# Editing a minibinder against the CutR response regulatory domain

The target was the response regulatory domain of the transcriptional regulatory protein CutR from Streptomyces coelicolor.

Target sequence: RVLVVEDEQLLADAVATGLRREAMAVDVVYDGAAALERIGVNDYDVVVLDRDLPLVHGDDVCRKIVELGMPTRVLMLTASGDVSDRVEGLEIGADDYLPKPFAFSELIARVRALG

Starting binder sequence: MSKEERKELLKLIFLIAWDLKVWLKEEIKKLAESDDSEDTKEEIKELKEIVERINKFMDILREAYRQ

This is the structural model for those sequences.
């Protein structure tokens, strides 16, 4: 079970469509507050989490998952070309990182590796 | 075309455009690593212009998807 968290609706829906075409069960939310609500009531294997969400930042969602001791794995989507962002993300406790723009085949492979 | 069918088409077109952008950016990286000749610099410039056209196309898709 995968949760996609991305505030840009077309990207979020396109990612979800691609993952569903790979036979994954996918839910989509468009902000961090909705992500926290869904994680609170559903068991997800993987969360595909945009770091740069408005209001409730992706880092805060990731910190909450770690703080609660959830078995859920986090794939963080980051801005391209910044190694320091990847290092900071590992410090937050995300399981993997993928810079934008990413090959869709790479996203699928990383989601499968974490699930 | 129904509203649902239109949205499905926009998502598929967006995925194709997204993947093409990724492929082009990788090709630009390979060229930048090969040499720094004027011919190679001009080729990189042309590919970057194509990437910008793809970005604008994806913005059009984003706008259409909101409607």
């Amino acid at each position: 079970r995968v949760l996609v968290v991305e505030d840009e609706q077309l990207l979020a829906d396109a990612v979800a469509t691609g993952l569903r075409r790979e036979a994954m069960a996918v839910d989509v939310v468009y902000d961090g507050a909705a992500a926290l609500e869904r994680i609170g009531v559903n068991d997800y294997d993987v969360v595909v989490l945009d770091r740069d969400l408005p209001l409730v930042h992706g880092d805060d969602v990731c910190r909450k998952i770690v703080e609660l001791g959830m078995p859920t794995r986090v794939l963080m989507l980051t801005a391209s070309g910044d190694v320091s962002d990847r290092v900071e993300g590992l410090e937050i406790g995300a399981d993997d990182y993928l810079p934008k723009p990413f090959a869709f085949s790479e996203l699928i492979a990383r989601v499968r590796a974490l699930g | 075309m129904s509203k649902e069918e239109r949205k499905e088409l926009l998502k598929l077109i967006f995925l194709i455009a997204w993947d093409l952008k990724v492929w082009l950016k990788e090709e630009i990286k390979k060229l930048a690593e090969s040499d720094d000749s004027e011919d190679t610099k001009e080729e990189i410039k042309e590919l970057k212009e194509i990437v910008e056209r793809i970005n604008k196309f994806m913005d059009i898709l984003r706008e259409a998807y909101r409607q």

All structures and outcomes here were computed, and no binding was measured.

## Trial 1: D19->N

D19->N scored level with the starting design, which remained the parent, the running best on which each edit was made. Both side chains, on binder helix 1, only grazed target F104, so the negative charge seemed to contribute little.

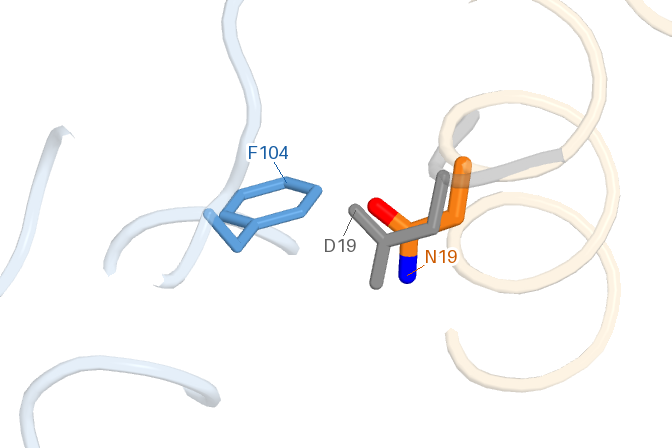
D19->N beside target F104, with the old side chain gray, the new one orange and target residues blue. In every panel, a dashed line is a polar contact in that particular model; the text counts only contacts that most of the models share.

## Trial 2: K25->R

K25->R left computed binding about the same and was not kept. Arginine lay against target loop residue P101, as lysine had. Both are long and positive, and probably offered the proline a similar stretch of hydrocarbon.

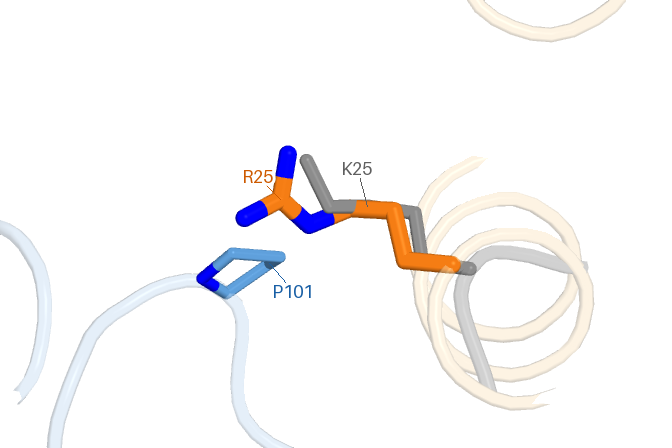
K25->R with target P101.

## Trial 3: K11->I

K11->I came out ahead in the prediction and became the parent. On helix 1, lysine had touched target D13 and hydrogen-bonded to T17. Isoleucine gave up that bond but fitted against D13, A14 and T17. Covering this patch of target helix with a branched hydrophobic group was apparently worth more.

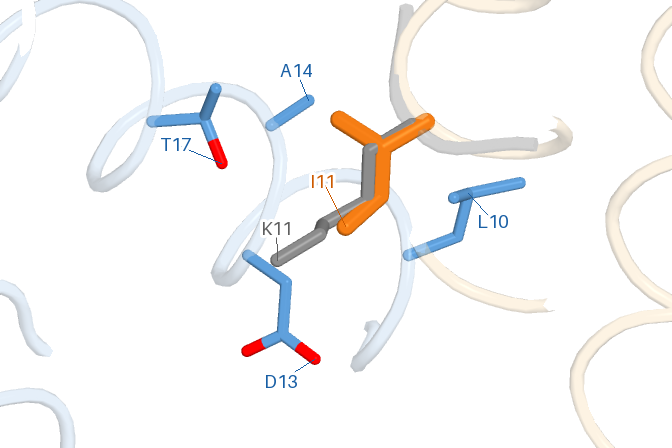
K11->I with target L10, D13, A14 and T17.

## Trial 4: Y65->Q

The calculation strongly disfavored Y65->Q. Tyrosine, on binder helix 2, had covered target Q9, L10 and D13 and hydrogen-bonded to D13. Glutamine kept only L10. A new salt bridge from binder K7 to target D13 evidently could not replace the ring and its hydroxyl.

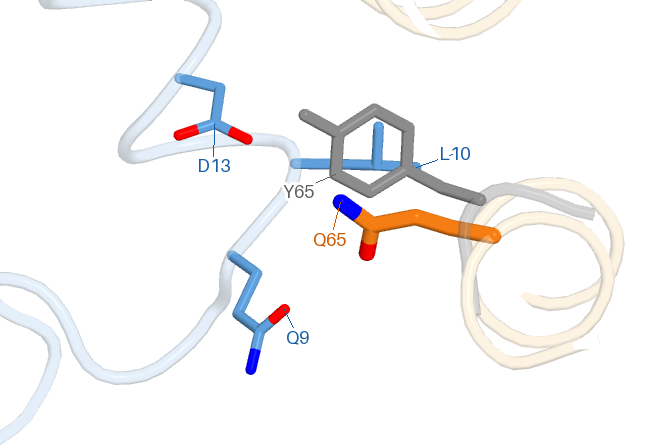
Y65->Q with target Q9, L10 and D13.

## Trial 5: I11->N

I11->N scored below the parent. Asparagine still met target D13, A14 and T17, and it restored a hydrogen bond to T17. Both polar residues tried here made that bond and trailed isoleucine, suggesting that nonpolar surface mattered more.

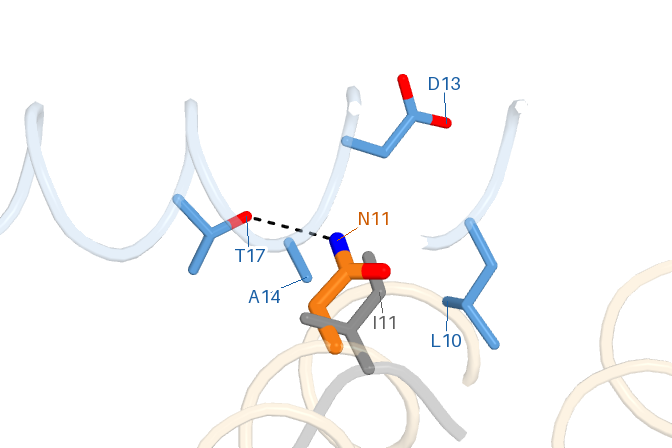
I11->N with target L10, D13, A14 and T17.

## Trial 6: L10->A + F14->Y + K25->E

With L10->A + F14->Y + K25->E, computed binding went down. Binder position 10 stayed marginal to target L10. Y14 kept the phenylalanine's contacts with target L10 and L11 but lost A14, and E25 largely withdrew from target P101. A hydroxyl among nonpolar residues or the thinner proline contact could have been costly, but the edits were not separated.

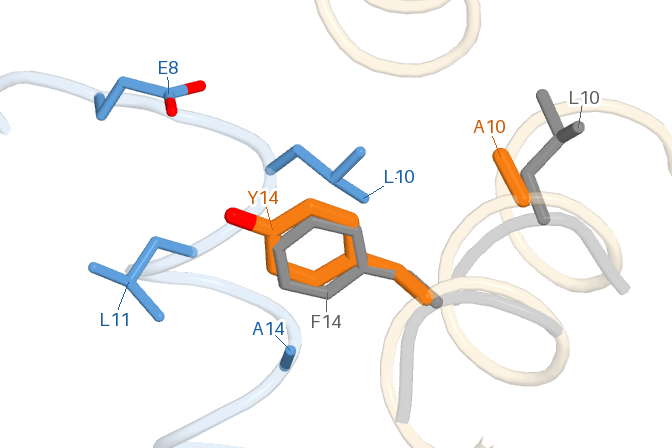
F14->Y and L10->A with target E8, L10, L11 and A14.

## Trial 7: Y65->W

Y65->W came out far behind in the prediction. Tryptophan reached target L10 and D13 but lost Q9 and the hydrogen bond to D13. An aromatic ring alone was apparently insufficient, perhaps because the bulkier indole could not place its donor where tyrosine's hydroxyl had been.

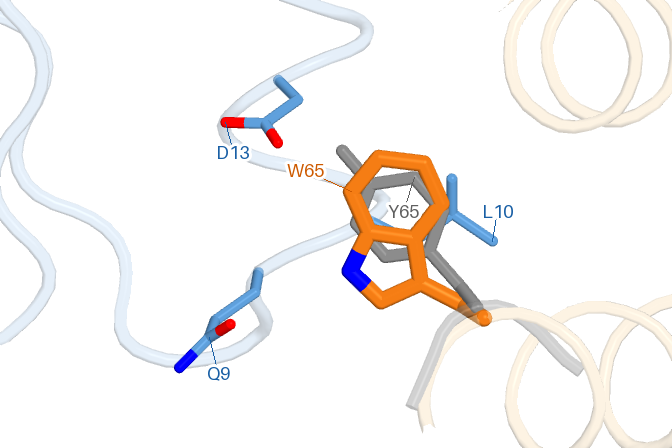
Y65->W with target Q9, L10 and D13.

## Trial 8: L10->Q + K25->I + L61->F

L10->Q + K25->I + L61->F was disfavored by the calculation. Binder positions 10 and 61, on helices 1 and 2, only skimmed target L10 before and after. The shorter I25 lost most of lysine's contact with target P101. Reach may matter there, though the other edits could also have been responsible.

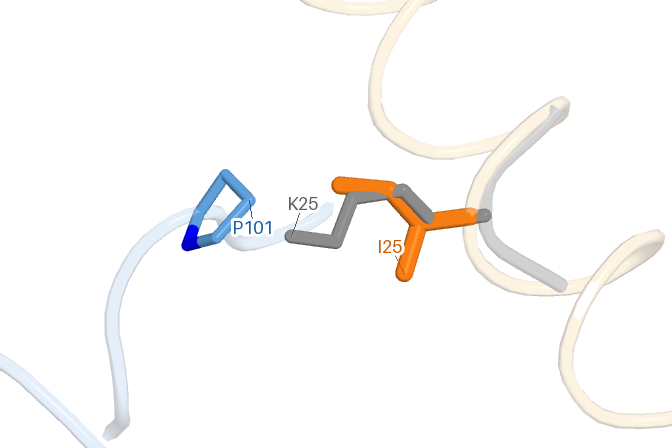
K25->I with target P101.

## Trial 9: D19->N

D19->N, now made on the I11 parent, again left computed binding essentially unchanged. Position 19 still only brushed target F104. Binder K21 came into contact with target P101 without evident benefit, and the parent stayed.

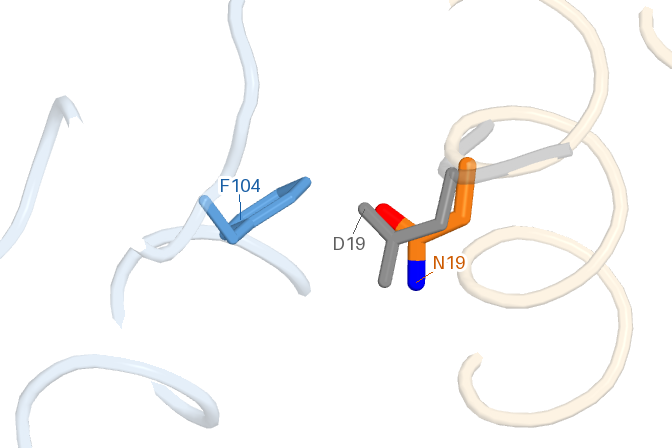
D19->N with target F104.

## Trial 10: V22->L + K25->M + L61->F

Computed binding went down sharply with V22->L + K25->M + L61->F. L22 met target P101, F102 and A103 as valine had, M25 kept P101, and F61 remained marginal to target L10. Binder I11 gained target L10, while binder F14 lost A14. These small shifts did not explain the drop, although leucine might have crowded the loop or phenylalanine disturbed the binder's helices.

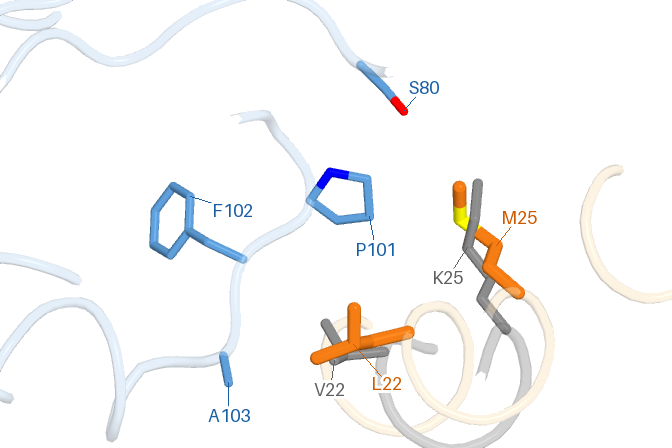
V22->L and K25->M with target S80, P101, F102 and A103.

## Trial 11: L15->I

The calculation favored L15->I, and it was carried forward. Isoleucine, on helix 1, kept leucine's contacts with target A14 and F104 and added T17. Binder D19 also gained a hydrogen bond to the backbone of target F104. Branching nearer the main chain may have let the helix seat more closely.

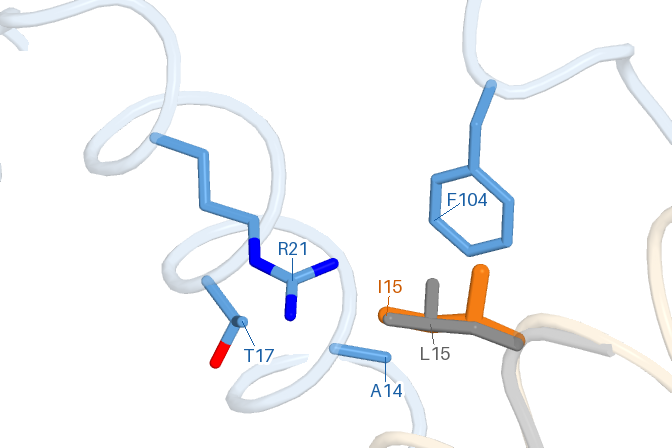
L15->I with target A14, T17, R21 and F104.

## Trial 12: L10->I + W18->V + Y65->K

L10->I + W18->V + Y65->K scored far below the parent. Binder W18 had spanned target L11, P101, F102 and F104 and hydrogen-bonded to the F102 backbone, whereas valine reached only F104. K65 kept target L10 and formed a salt bridge with D13, but lost Q9. Binder I10 met target L10 more fully. Removing both large rings probably outweighed the gains, though their shares were unknown.

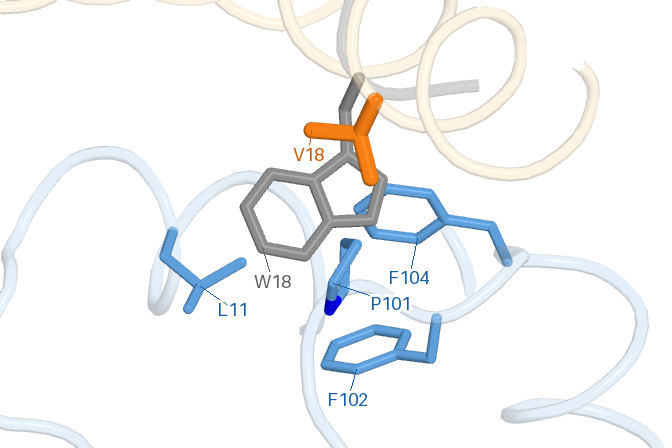
W18->V with target L11, P101, F102 and F104.

## Trial 13: Y65->D

Y65->D came out behind in the prediction. Aspartate touched target L10 but lost Q9 and the hydrogen bond, and it set a negative charge near target D13. Binder K7 formed a salt bridge with D13, as it had with Q65. The contacts did not explain why this loss was milder than glutamine's.

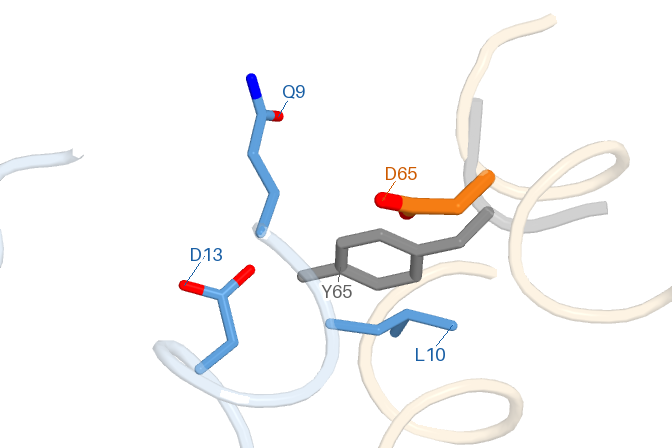
Y65->D with target Q9, L10 and D13.

## Trial 14: L61->P

L61->P was heavily disfavored by the calculation. Both residues were peripheral to target L10. Binder I11 gained contact with that leucine, while binder D19 lost its bond to the target F104 backbone. Proline lacks the amide hydrogen a helix needs, so distortion of helix 2 was a likely cause.

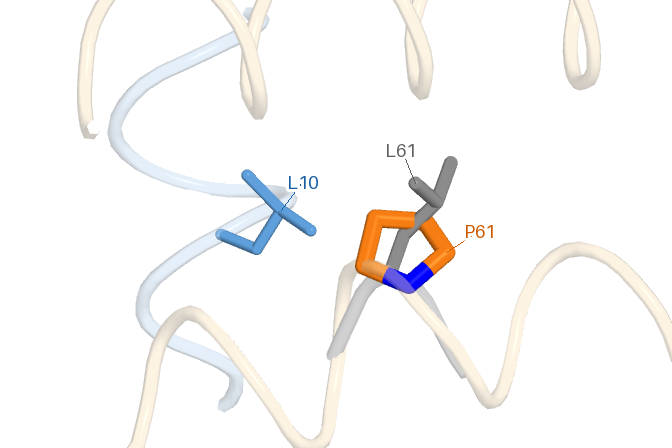
L61->P with target L10.

## Trial 15: R62->H

R62->H lowered computed binding. Arginine, on helix 2, had formed a salt bridge with target loop residue E8. The shorter, mostly neutral histidine touched target E8 and L10 but made no bridge. Binder D19 also lost its bond to the F104 backbone, so either loss could have contributed.

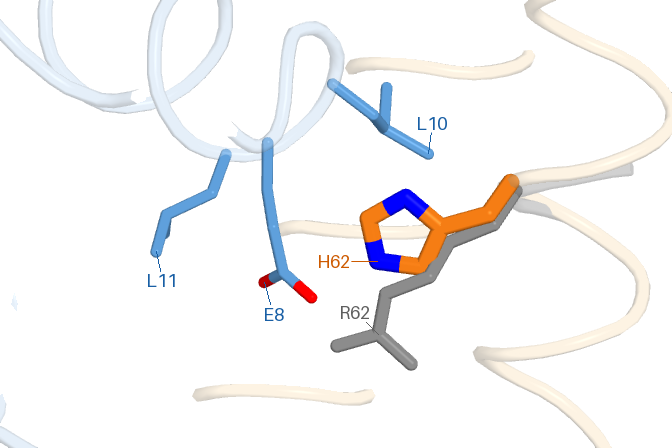
R62->H with target E8, L10 and L11.

## Trial 16: Y65->L

Y65->L scored far below the parent. Leucine retained target L10 but neither Q9 nor D13. Every replacement here had lost tyrosine's hydrogen bond to D13, suggesting that the site needed a ring and a well-placed donor together.

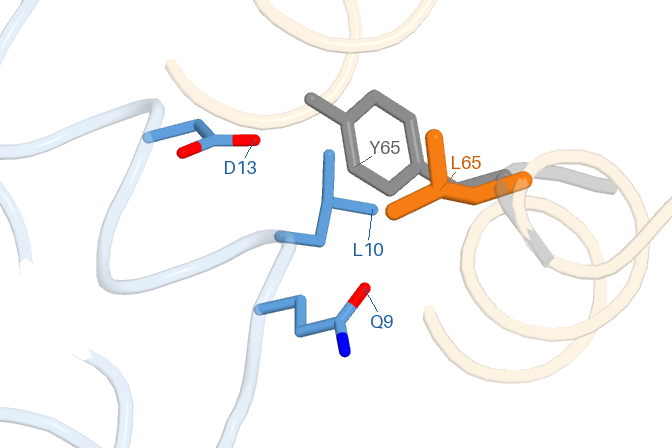
Y65->L with target Q9, L10 and D13.

## Trial 17: L12->R

L12->R scored about even with the parent and was not kept. Both residues, on helix 1, made only glancing contact with target R21. The position was probably too peripheral for the added like charge to matter.

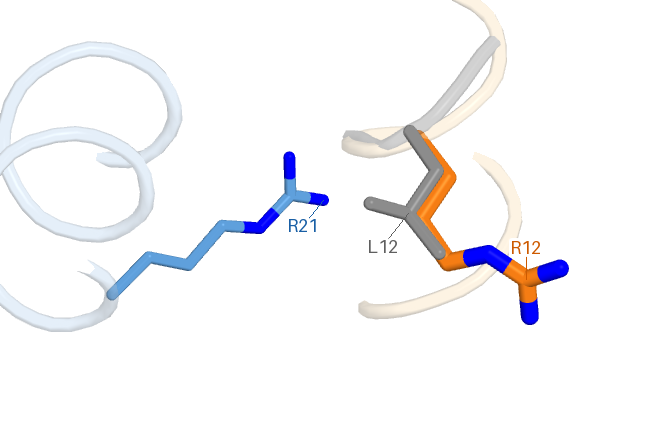
L12->R with target R21.

## Trial 18: L12->Q + W18->Y + V22->A

Computed binding went up with L12->Q + W18->Y + V22->A, and all three edits entered the parent. Q12 stayed at the fringe of target R21. Y18 kept tryptophan's contacts with target L11, P101, F102 and F104, without the hydrogen bond to the F102 backbone. A22 kept P101 and F102 but released A103. Smaller side chains may have let helix 1 settle against the loop, but no edit was tested alone.

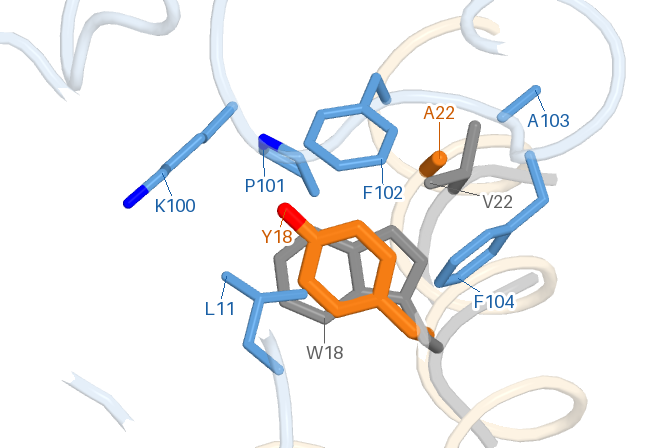
W18->Y and V22->A with target L11, K100, P101, F102, A103 and F104.

## Trial 19: E4->K + D19->N + R62->I

E4->K + D19->N + R62->I made no clear difference in the prediction, so the parent stood. Binder position 4 had no lasting target contact either way. N19 preserved aspartate's contact and backbone hydrogen bond with target F104. I62 touched target E8 and L10 without a salt bridge, but binder R66 formed one with E8, possibly compensating.

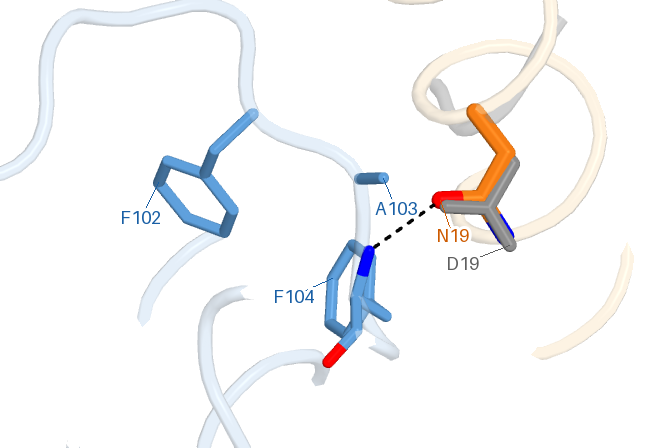
D19->N with target F102, A103 and F104.

## The final design

The best design came from trial 18 and carried K11->I + L12->Q + L15->I + W18->Y + V22->A. It scored far above the start, and its interface was predicted with confidence.

Final binder sequence: MSKEERKELLIQIFIIAYDLKAWLKEEIKKLAESDDSEDTKEEIKELKEIVERINKFMDILREAYRQ

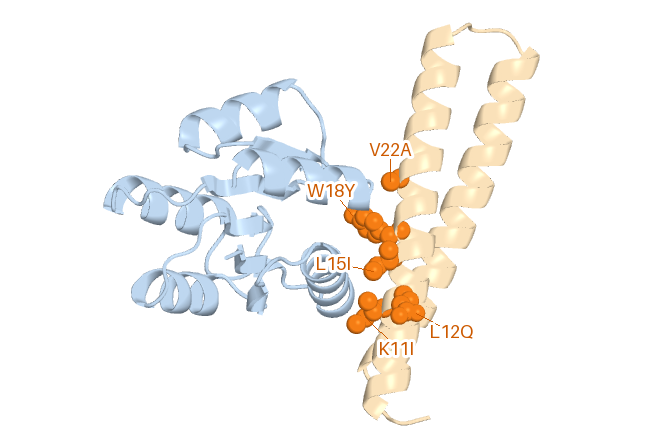
The final complex, with the target pale blue, the binder pale orange and side chains that differ from the start as orange spheres.

## What this target wants from a binder

The predictions favored a largely nonpolar face on binder helix 1. Isoleucine suited position 11, against target D13, A14 and T17, and position 15, against A14 and F104. Binder F14 covered target L10, L11 and A14. An aromatic ring at 18 spanned target L11, P101, F102 and F104, and tyrosine there did well alongside a small alanine at 22. Lysine or arginine at 25 reached target P101, while aspartate or asparagine at 19 could bond to the F104 backbone.

On helix 2, the predictions favored tyrosine at 65, lying against target L10 and hydrogen-bonding to D13, over every alternative tried. They also appeared to favor an arginine paired with target E8, from position 62 or possibly 66.

The calculation argued against replacing Y65, placing polar residues at 11, histidine at 62 or proline at 61. Valine at 18, leucine at 22 and phenylalanine at 61 appeared only in disfavored combinations, so the case against each was less certain.